Student: The target is a Streptomyces protein of the gluconate 2-dehydrogenase subunit 3 family: MSEPRPVLEPEARAALRAVVSRLIPADELGPGAVEAGADDYIVAALRGALASRADRYRAGLAAIDEESLRRTGHRFAELDPPRQDELLQRWGRSRPLADFVETVREHTVEGFLGDPVHGGNRDRIGWDLIGYTPPGRPFTAAQQGAQ

The starting design is a 94-residue minibinder: MSESKAEDPEAVKKAAIEVWKELVEEDPSLEPLTEEQEEEVAKEIEEIKSSSGSLLDNIHQLLYDVYYFINPDGVSSAVAKKFMVRLGRKLFSE

Predicted starting complex, target first:
């Protein structure tokens, strides 16, 4: 039996983390999406609820690195943040990369501000930043009696 | 009967417009909303509510969709974060 294959190869995984870091950065307001585990959330989701998008993610992250190499001689994750921001803005106006970057942005926001039960928003970092306190959930009679 | 500002589309609209005005005041590269755009923000919030049933079921969706509707052309990622954080704070604070 072979080991399960990673959904993203190491280079793609590094590019994903760098993209997520720039889409919701750590700044003076506090932590960003990577600190909340949004990149880990996306990887886990690509094994589950987003599995149908795994090929699209692999292709999109490869295209990001191909463009980064062409323009700078370096992979995206190797660039400093200002250069990363410049490239992401340029790609945000250029299809098909614009569609992919927007897809990653939507999933990054899910991983930053979504319900932690889904694997993101680690330690409620995102919810704490926006001041959200979820209402308490009473223990149901079914849960109490299901021994 | 209302439990949160975030469940009232008018309260969400008012907060979103106020937050955007604050950001425009701080960053001269941002464009103020027109009256027409303010009306379209209200329609977007109503559509979010009708498709989900509750504006609180997917808070991330609410905050991001309102931001994206106001500023779809990709202002810096720091502006998006500021908007979502400040809007959330207005909706969830007393």

How does it sit?

Tutor: It binds through its third and fourth helices. The binder's His60, Tyr64 and Met84 gather around the target's Val109, its Lys81 meets the target loop from Ile24 to Pro31, and its Val85, Arg89 and Phe92 follow the target from Leu129 to Tyr132. All structures and binding effects here are model predictions, so experiments might disagree.

Student: One variant combines Ala78Lys, Lys81Arg and Phe92Tyr. Ala78 grazes the target's Pro25, Lys81 forms a salt bridge with Asp27, and Phe92 lies against Ile130, Gly131 and Tyr132. What's this likely to do to binding?

Tutor: Likely diminish it. Arg81 keeps the salt bridge, Lys78 finds no lasting partner, and Tyr92 retains only the target's Tyr132. Looser packing around the target's Ile130 may matter, but no single substitution can be blamed.

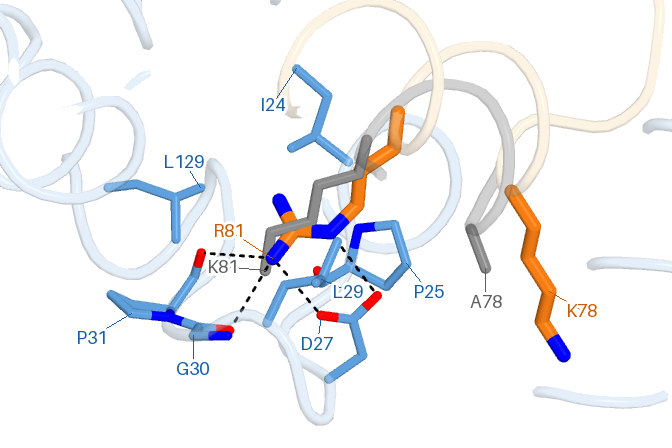
Lys81Arg and Ala78Lys near the target's Pro25 and Asp27, with old side chains gray, new ones orange and target residues blue. Dashes in these pictures mark polar contacts in a single prediction; the description keeps to bonds found in a majority of the models.

Student: The binder's Met84 rests on the target's Val109. How does Met84Phe affect affinity?

Tutor: Predicted affinity increases, and this becomes the working design. Phe84 keeps Val109 and also reaches the target's Leu113. A broad, rigid ring probably covers this hydrophobic patch better than flexible methionine.

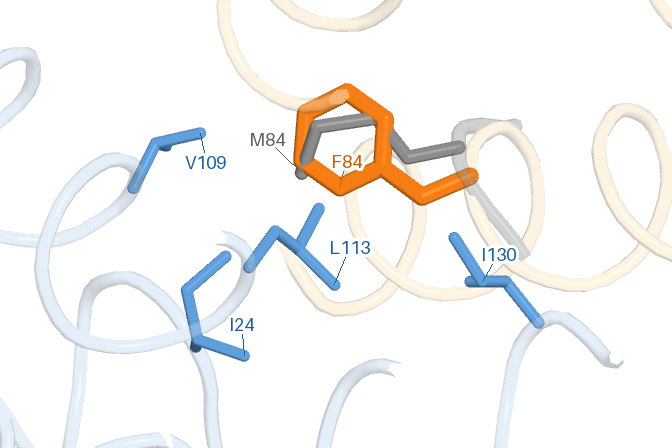
Met84Phe beside the target's Val109 and Leu113.

Student: Besides its salt bridge, Lys81 hydrogen-bonds to the target backbone at Pro25, Gly30 and Pro31. Say we engineered in Lys81Phe. Gain, loss, or no real change?

Tutor: A large predicted loss. The ring touches the target's Ile24, Pro25, Leu29 and Leu129, but the salt bridge and hydrogen bonds vanish. Hydrophobic contact apparently cannot replace a positive group held among oxygen atoms.

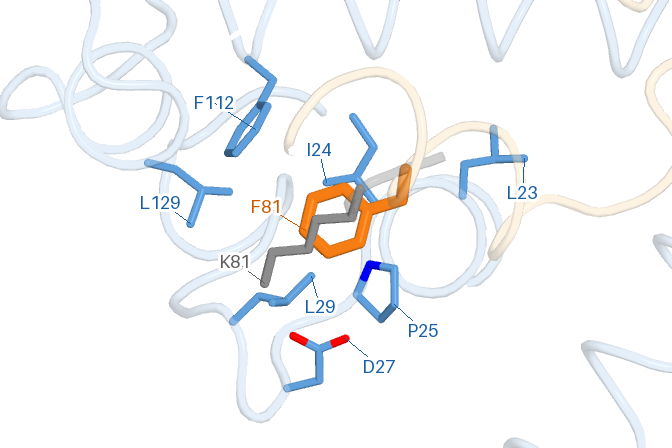
Lys81Phe among the target's Ile24, Pro25, Asp27, Leu29 and Leu129.

Student: The binder's Arg89 hydrogen-bonds to the target backbone at Leu129 and Ile130. How does binding shift, if at all, with Arg89Leu?

Tutor: It isn't predicted to shift, so we keep arginine. Leu89 loses the bond to Leu129, but keeps the one between main chains at Ile130 and leans on that residue. The new packing may offset the loss.

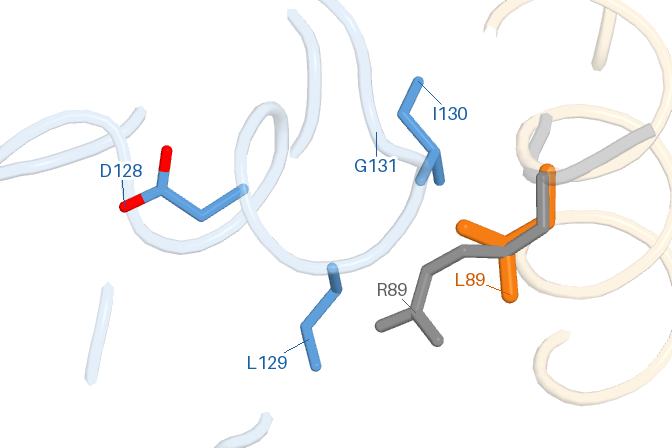
Arg89Leu beside the target's Leu129 and Ile130.

Student: Is Lys81Tyr bad news or good, given lysine's bonds to the target's Asp27 and the surrounding backbone?

Tutor: Very bad news for predicted binding. Tyr81 makes broad contact, extending to the target's Phe112 and Leu129, and even hydrogen-bonds to the Gly30 and Pro31 backbone. But the salt bridge and the bond to Pro25 are gone, which suggests that a neutral donor is not enough.

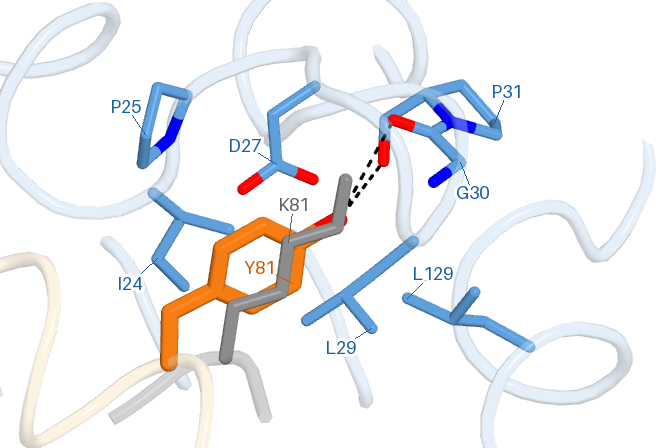
Lys81Tyr among the target's Asp27, Gly30, Pro31 and Leu129.

Student: In the working design, Ser77 only brushes the target's Arg22, Leu23 and Pro25. What's Ser77Asn likely to do?

Tutor: Likely weaken binding. Asn77 presses against Arg22 and Leu23, and hydrogen-bonds to the target's Arg105 and the Arg22 backbone. Those contacts don't explain the decline, though burying a larger polar group may be costly.

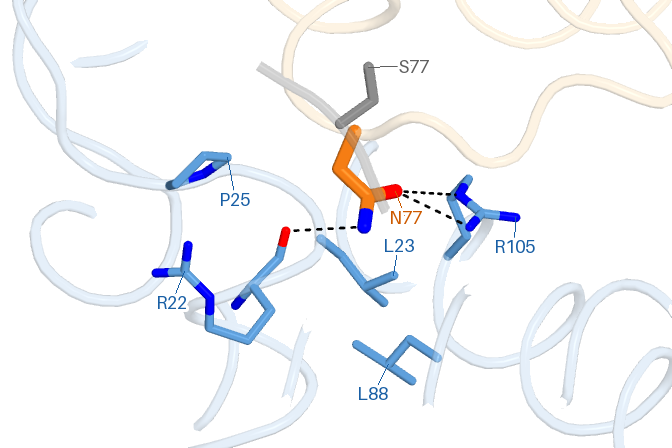
Ser77Asn near the target's Arg22, Leu23 and Arg105.

Student: Evaluate Phe92Ala, which removes the ring lying along the target's Ile130, Gly131 and Tyr132.

Tutor: There's no discernible effect on computed affinity, and phenylalanine stays. Ala92 only skims Ile130 and Gly131, so the ring seems to contribute less than its contacts suggest.

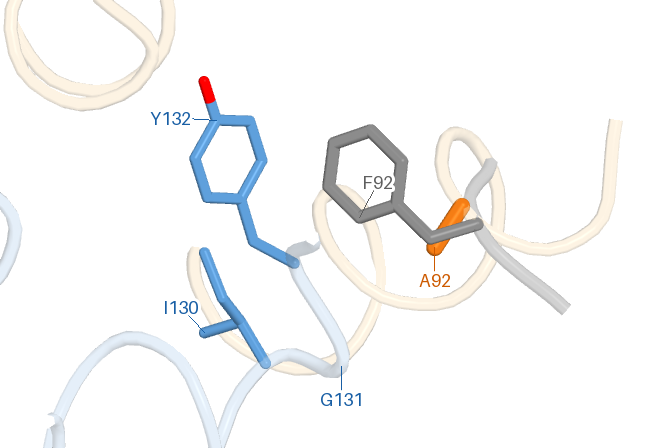
Phe92Ala beside the target's Ile130, Gly131 and Tyr132.

Student: Phe84 covers the target's Val109 and Leu113. Suppose we put in Phe84Ile. Gain, loss, or neither?

Tutor: A predicted loss. Ile84 leaves Val109 and has just glancing contact with the target's Leu113 and Ile130. It is hydrophobic too, but probably too short to span the patch.

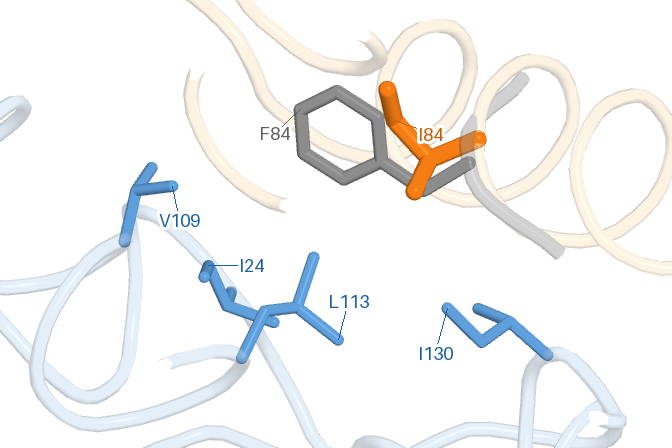
Phe84Ile near the target's Val109, Leu113 and Ile130.

Student: Which way, if any, does binding shift with Ser77Gly, where serine lightly touches the target's Arg22, Leu23 and Pro25?

Tutor: Upward, in the prediction, and Gly77 joins Phe84 in the working design. The same light contacts remain, so they offer no explanation. With asparagine faring worse, I'd infer that this spot favors minimal bulk.

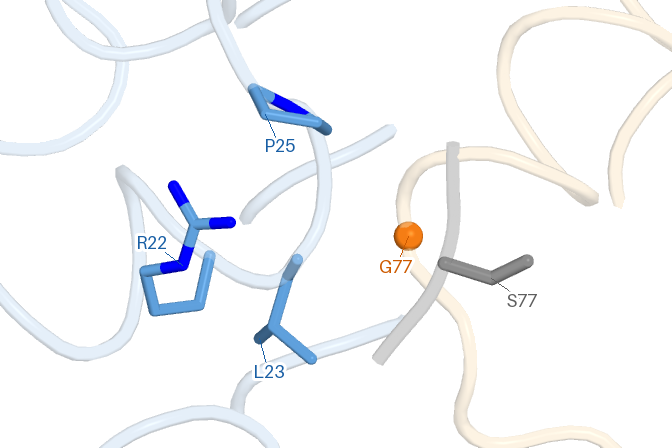
Ser77Gly beside the target's Arg22, Leu23 and Pro25.

Student: Val75, in a binder loop, sits against the target's Gln89 and Gly92. Is Val75Ala bad news?

Tutor: Neither good nor bad for predicted binding, so valine remains. Ala75 keeps Gln89 and lets go of Gly92, a contact that seems dispensable.

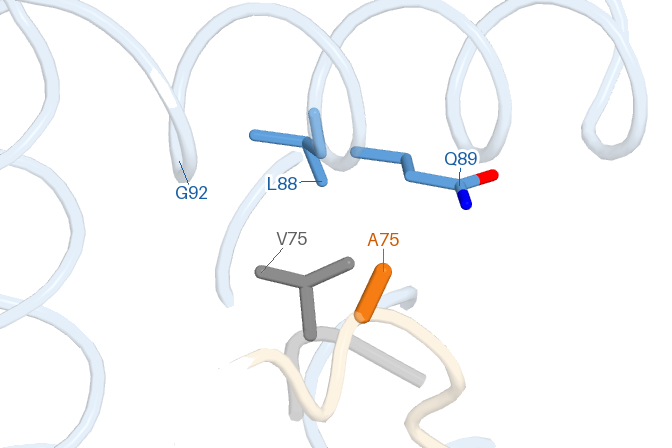
Val75Ala near the target's Gln89 and Gly92.

Student: Ser50, in the binder's second helix, has no regular partner on the target. What's Ser50Arg likely to do to binding?

Tutor: Likely nothing, and it isn't kept. Arg50 finds no partner either, so its charge presumably has little to act on.

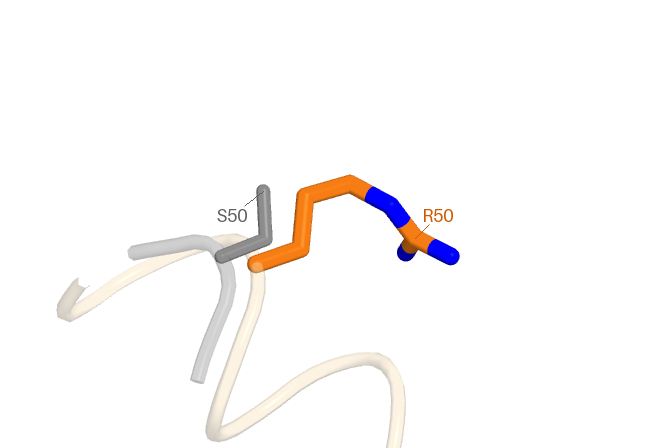
Ser50Arg, with no target residue close enough to be drawn.

Student: Take Glu3Val, Leu63Pro and Lys81Asn together. Glu3 is free of the target, Leu63 grazes its Leu113 and Ile130, and Lys81 bonds to the loop around Asp27. What happens to affinity?

Tutor: Predicted affinity decreases sharply. Neither Val3 nor Pro63 engages the target, and Asn81 retains only Ile24. That fits the other losses of charge at position 81, but proline could also disrupt the binder's third helix, so the causes can't be separated.

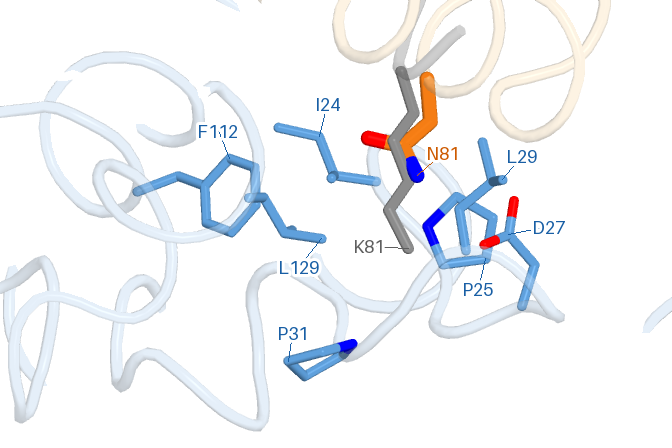
Lys81Asn near the target's Ile24, Pro25 and Asp27.

Student: Say we combined Gly77Met, Ala78Ile and Gly88Ile. Gly77 brushes the target's Arg22, Leu23 and Pro25, Ala78 its Pro25, and Gly88 its Ile130. Gain, loss, or no real change?

Tutor: A predicted loss. Met77 reaches the target's Leu23, Ile24, Arg105 and Val109, Ile78 meets Pro25 and Asp27, and Ile88 meets Ile130. Yet the binder changes position, and its Phe84 comes off Val109. The combined bulk may spoil the original fit.

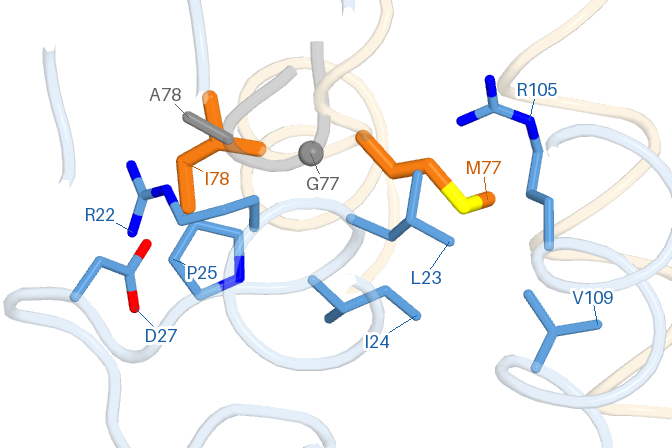
Gly77Met and Ala78Ile near the target's Leu23, Pro25, Asp27 and Val109.

Student: How does binding shift with Glu3Arg, Leu56Tyr and Phe92Asp? Glu3 holds nothing, Leu56 skims the target's Tyr132, and Phe92 lies along Ile130 to Tyr132.

Tutor: The prediction hardly moves, and none is carried forward. Arg3 grazes the target's Pro135, while Tyr56 rests on Tyr132 and hydrogen-bonds to it and to the Thr133 backbone. Asp92 disengages. Gains and losses may cancel, or all may be small.

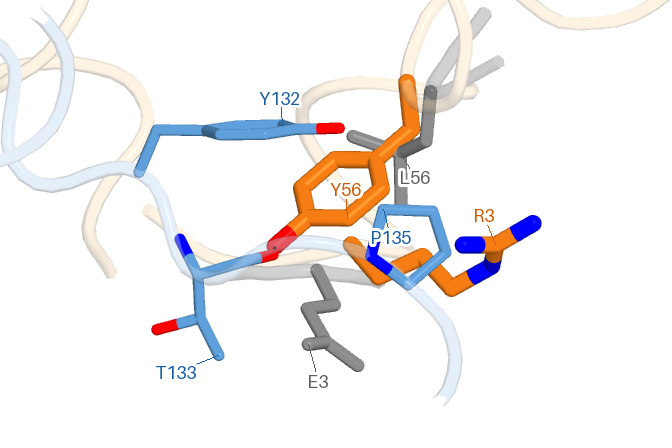
Leu56Tyr and Glu3Arg near the target's Tyr132, Thr133 and Pro135.

Student: Is Leu56Pro by itself bad news, replacing that light touch on the target's Tyr132?

Tutor: It's predicted to be neither good nor bad, so the working design stands. Pro56 nestles against the target's Trp127 and Tyr132, as proline often does with aromatic rings. But the binder's Asp57 now lies near the target's Asp115, and repulsion may offset the benefit.

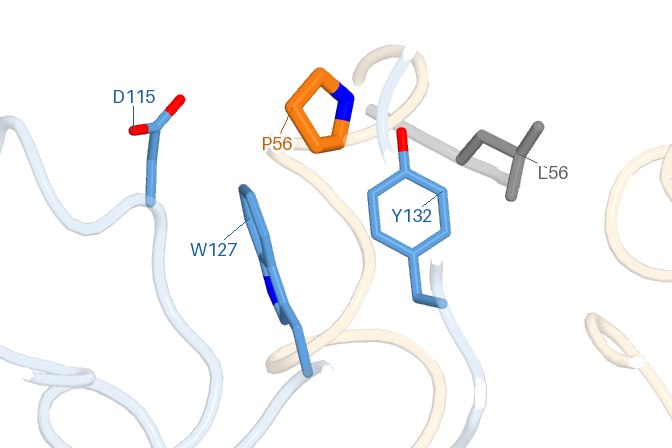
Leu56Pro near the target's Asp115, Trp127 and Tyr132, with the old binder laid onto the new pose.

Student: Glu3 stays clear of the target. What's Glu3Asp likely to do to binding?

Tutor: Likely nothing, and glutamate stays. Asp3 has the same charge and is just as uninvolved.

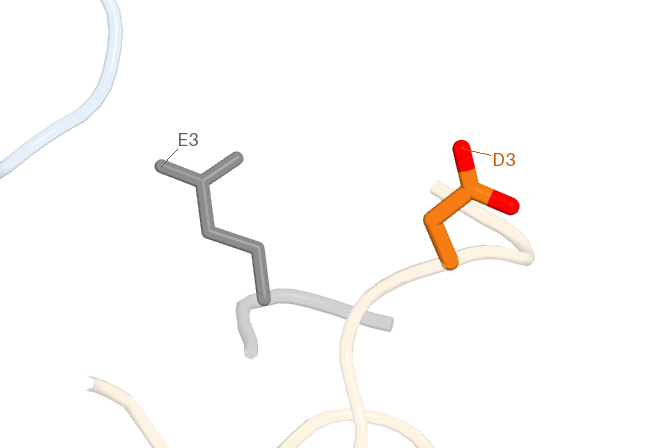
Glu3Asp, with the old binder laid onto the new pose and no target residue close enough to be drawn.

Student: Evaluate Gln37Arg, Glu46Ile and Leu56Pro together. Gln37 and Glu46, in the second helix, don't engage the target, and Leu56 just reaches its Tyr132.

Tutor: Predicted affinity increases, and all three enter the working design. Pro56 again meets the target's Trp127 and Tyr132, while Arg37 and Ile46 form no lasting contact. Since Leu56Pro alone was neutral, the contacts don't explain the gain. The other substitutions might act through the binder's fold or overall charge, but neither is isolated.

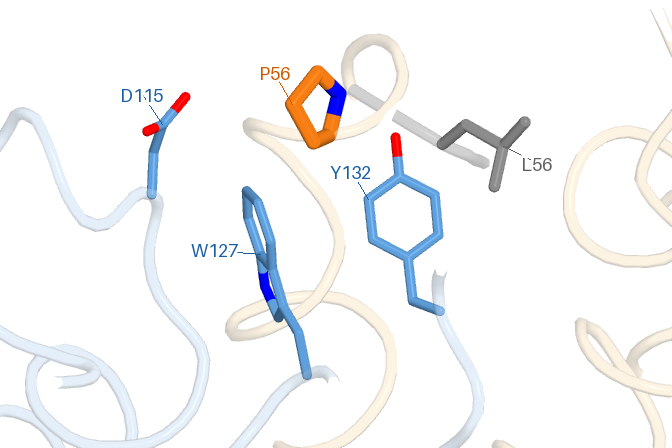
Leu56Pro beside the target's Asp115, Trp127 and Tyr132, with the old binder laid onto the new pose.

Student: Which design comes out best overall?

Tutor: That one, carrying Gln37Arg, Glu46Ile, Leu56Pro, Ser77Gly and Met84Phe. It is predicted to bind far better than the start, with a confidently modelled interface. Its sequence is: MSESKAEDPEAVKKAAIEVWKELVEEDPSLEPLTEEREEEVAKEIIEIKSSSGSLPDNIHQLLYDVYYFINPDGVSGAVAKKFFVRLGRKLFSE

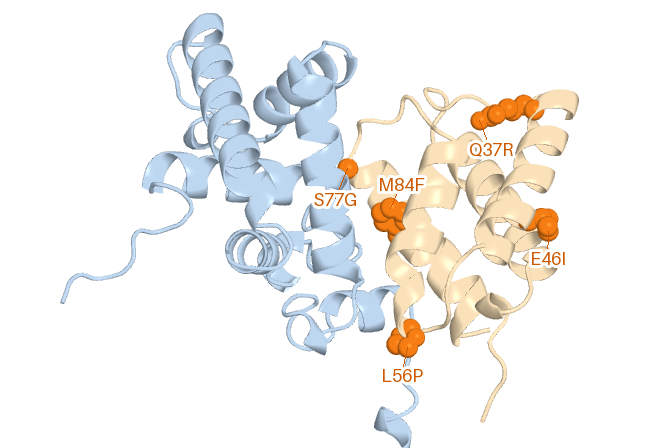
The final complex, with the target pale blue, the binder pale orange and side chains that differ from the start as orange spheres.

Student: So what does this target want from a binder?

Tutor: The predictions favor lysine at binder position 81, pairing with the target's Asp27 and the backbone oxygens nearby. Every variant with a neutral residue there fares far worse, and arginine appears only in a losing combination. They also favor phenylalanine at 84, spanning the target's Val109 and Leu113, and glycine at 77, facing Arg22 and Leu23.

The binder's His60 and Tyr64 also lie on the helix bearing the target's Val109, though no variant tests them. Binder positions 56, 75, 89 and 92 look more tolerant.

On these predictions, avoid removing the charge at 81, shortening the side chain at 84, or crowding the area around 77. Extra contacts are no guarantee, since several variants add them and still lose predicted affinity.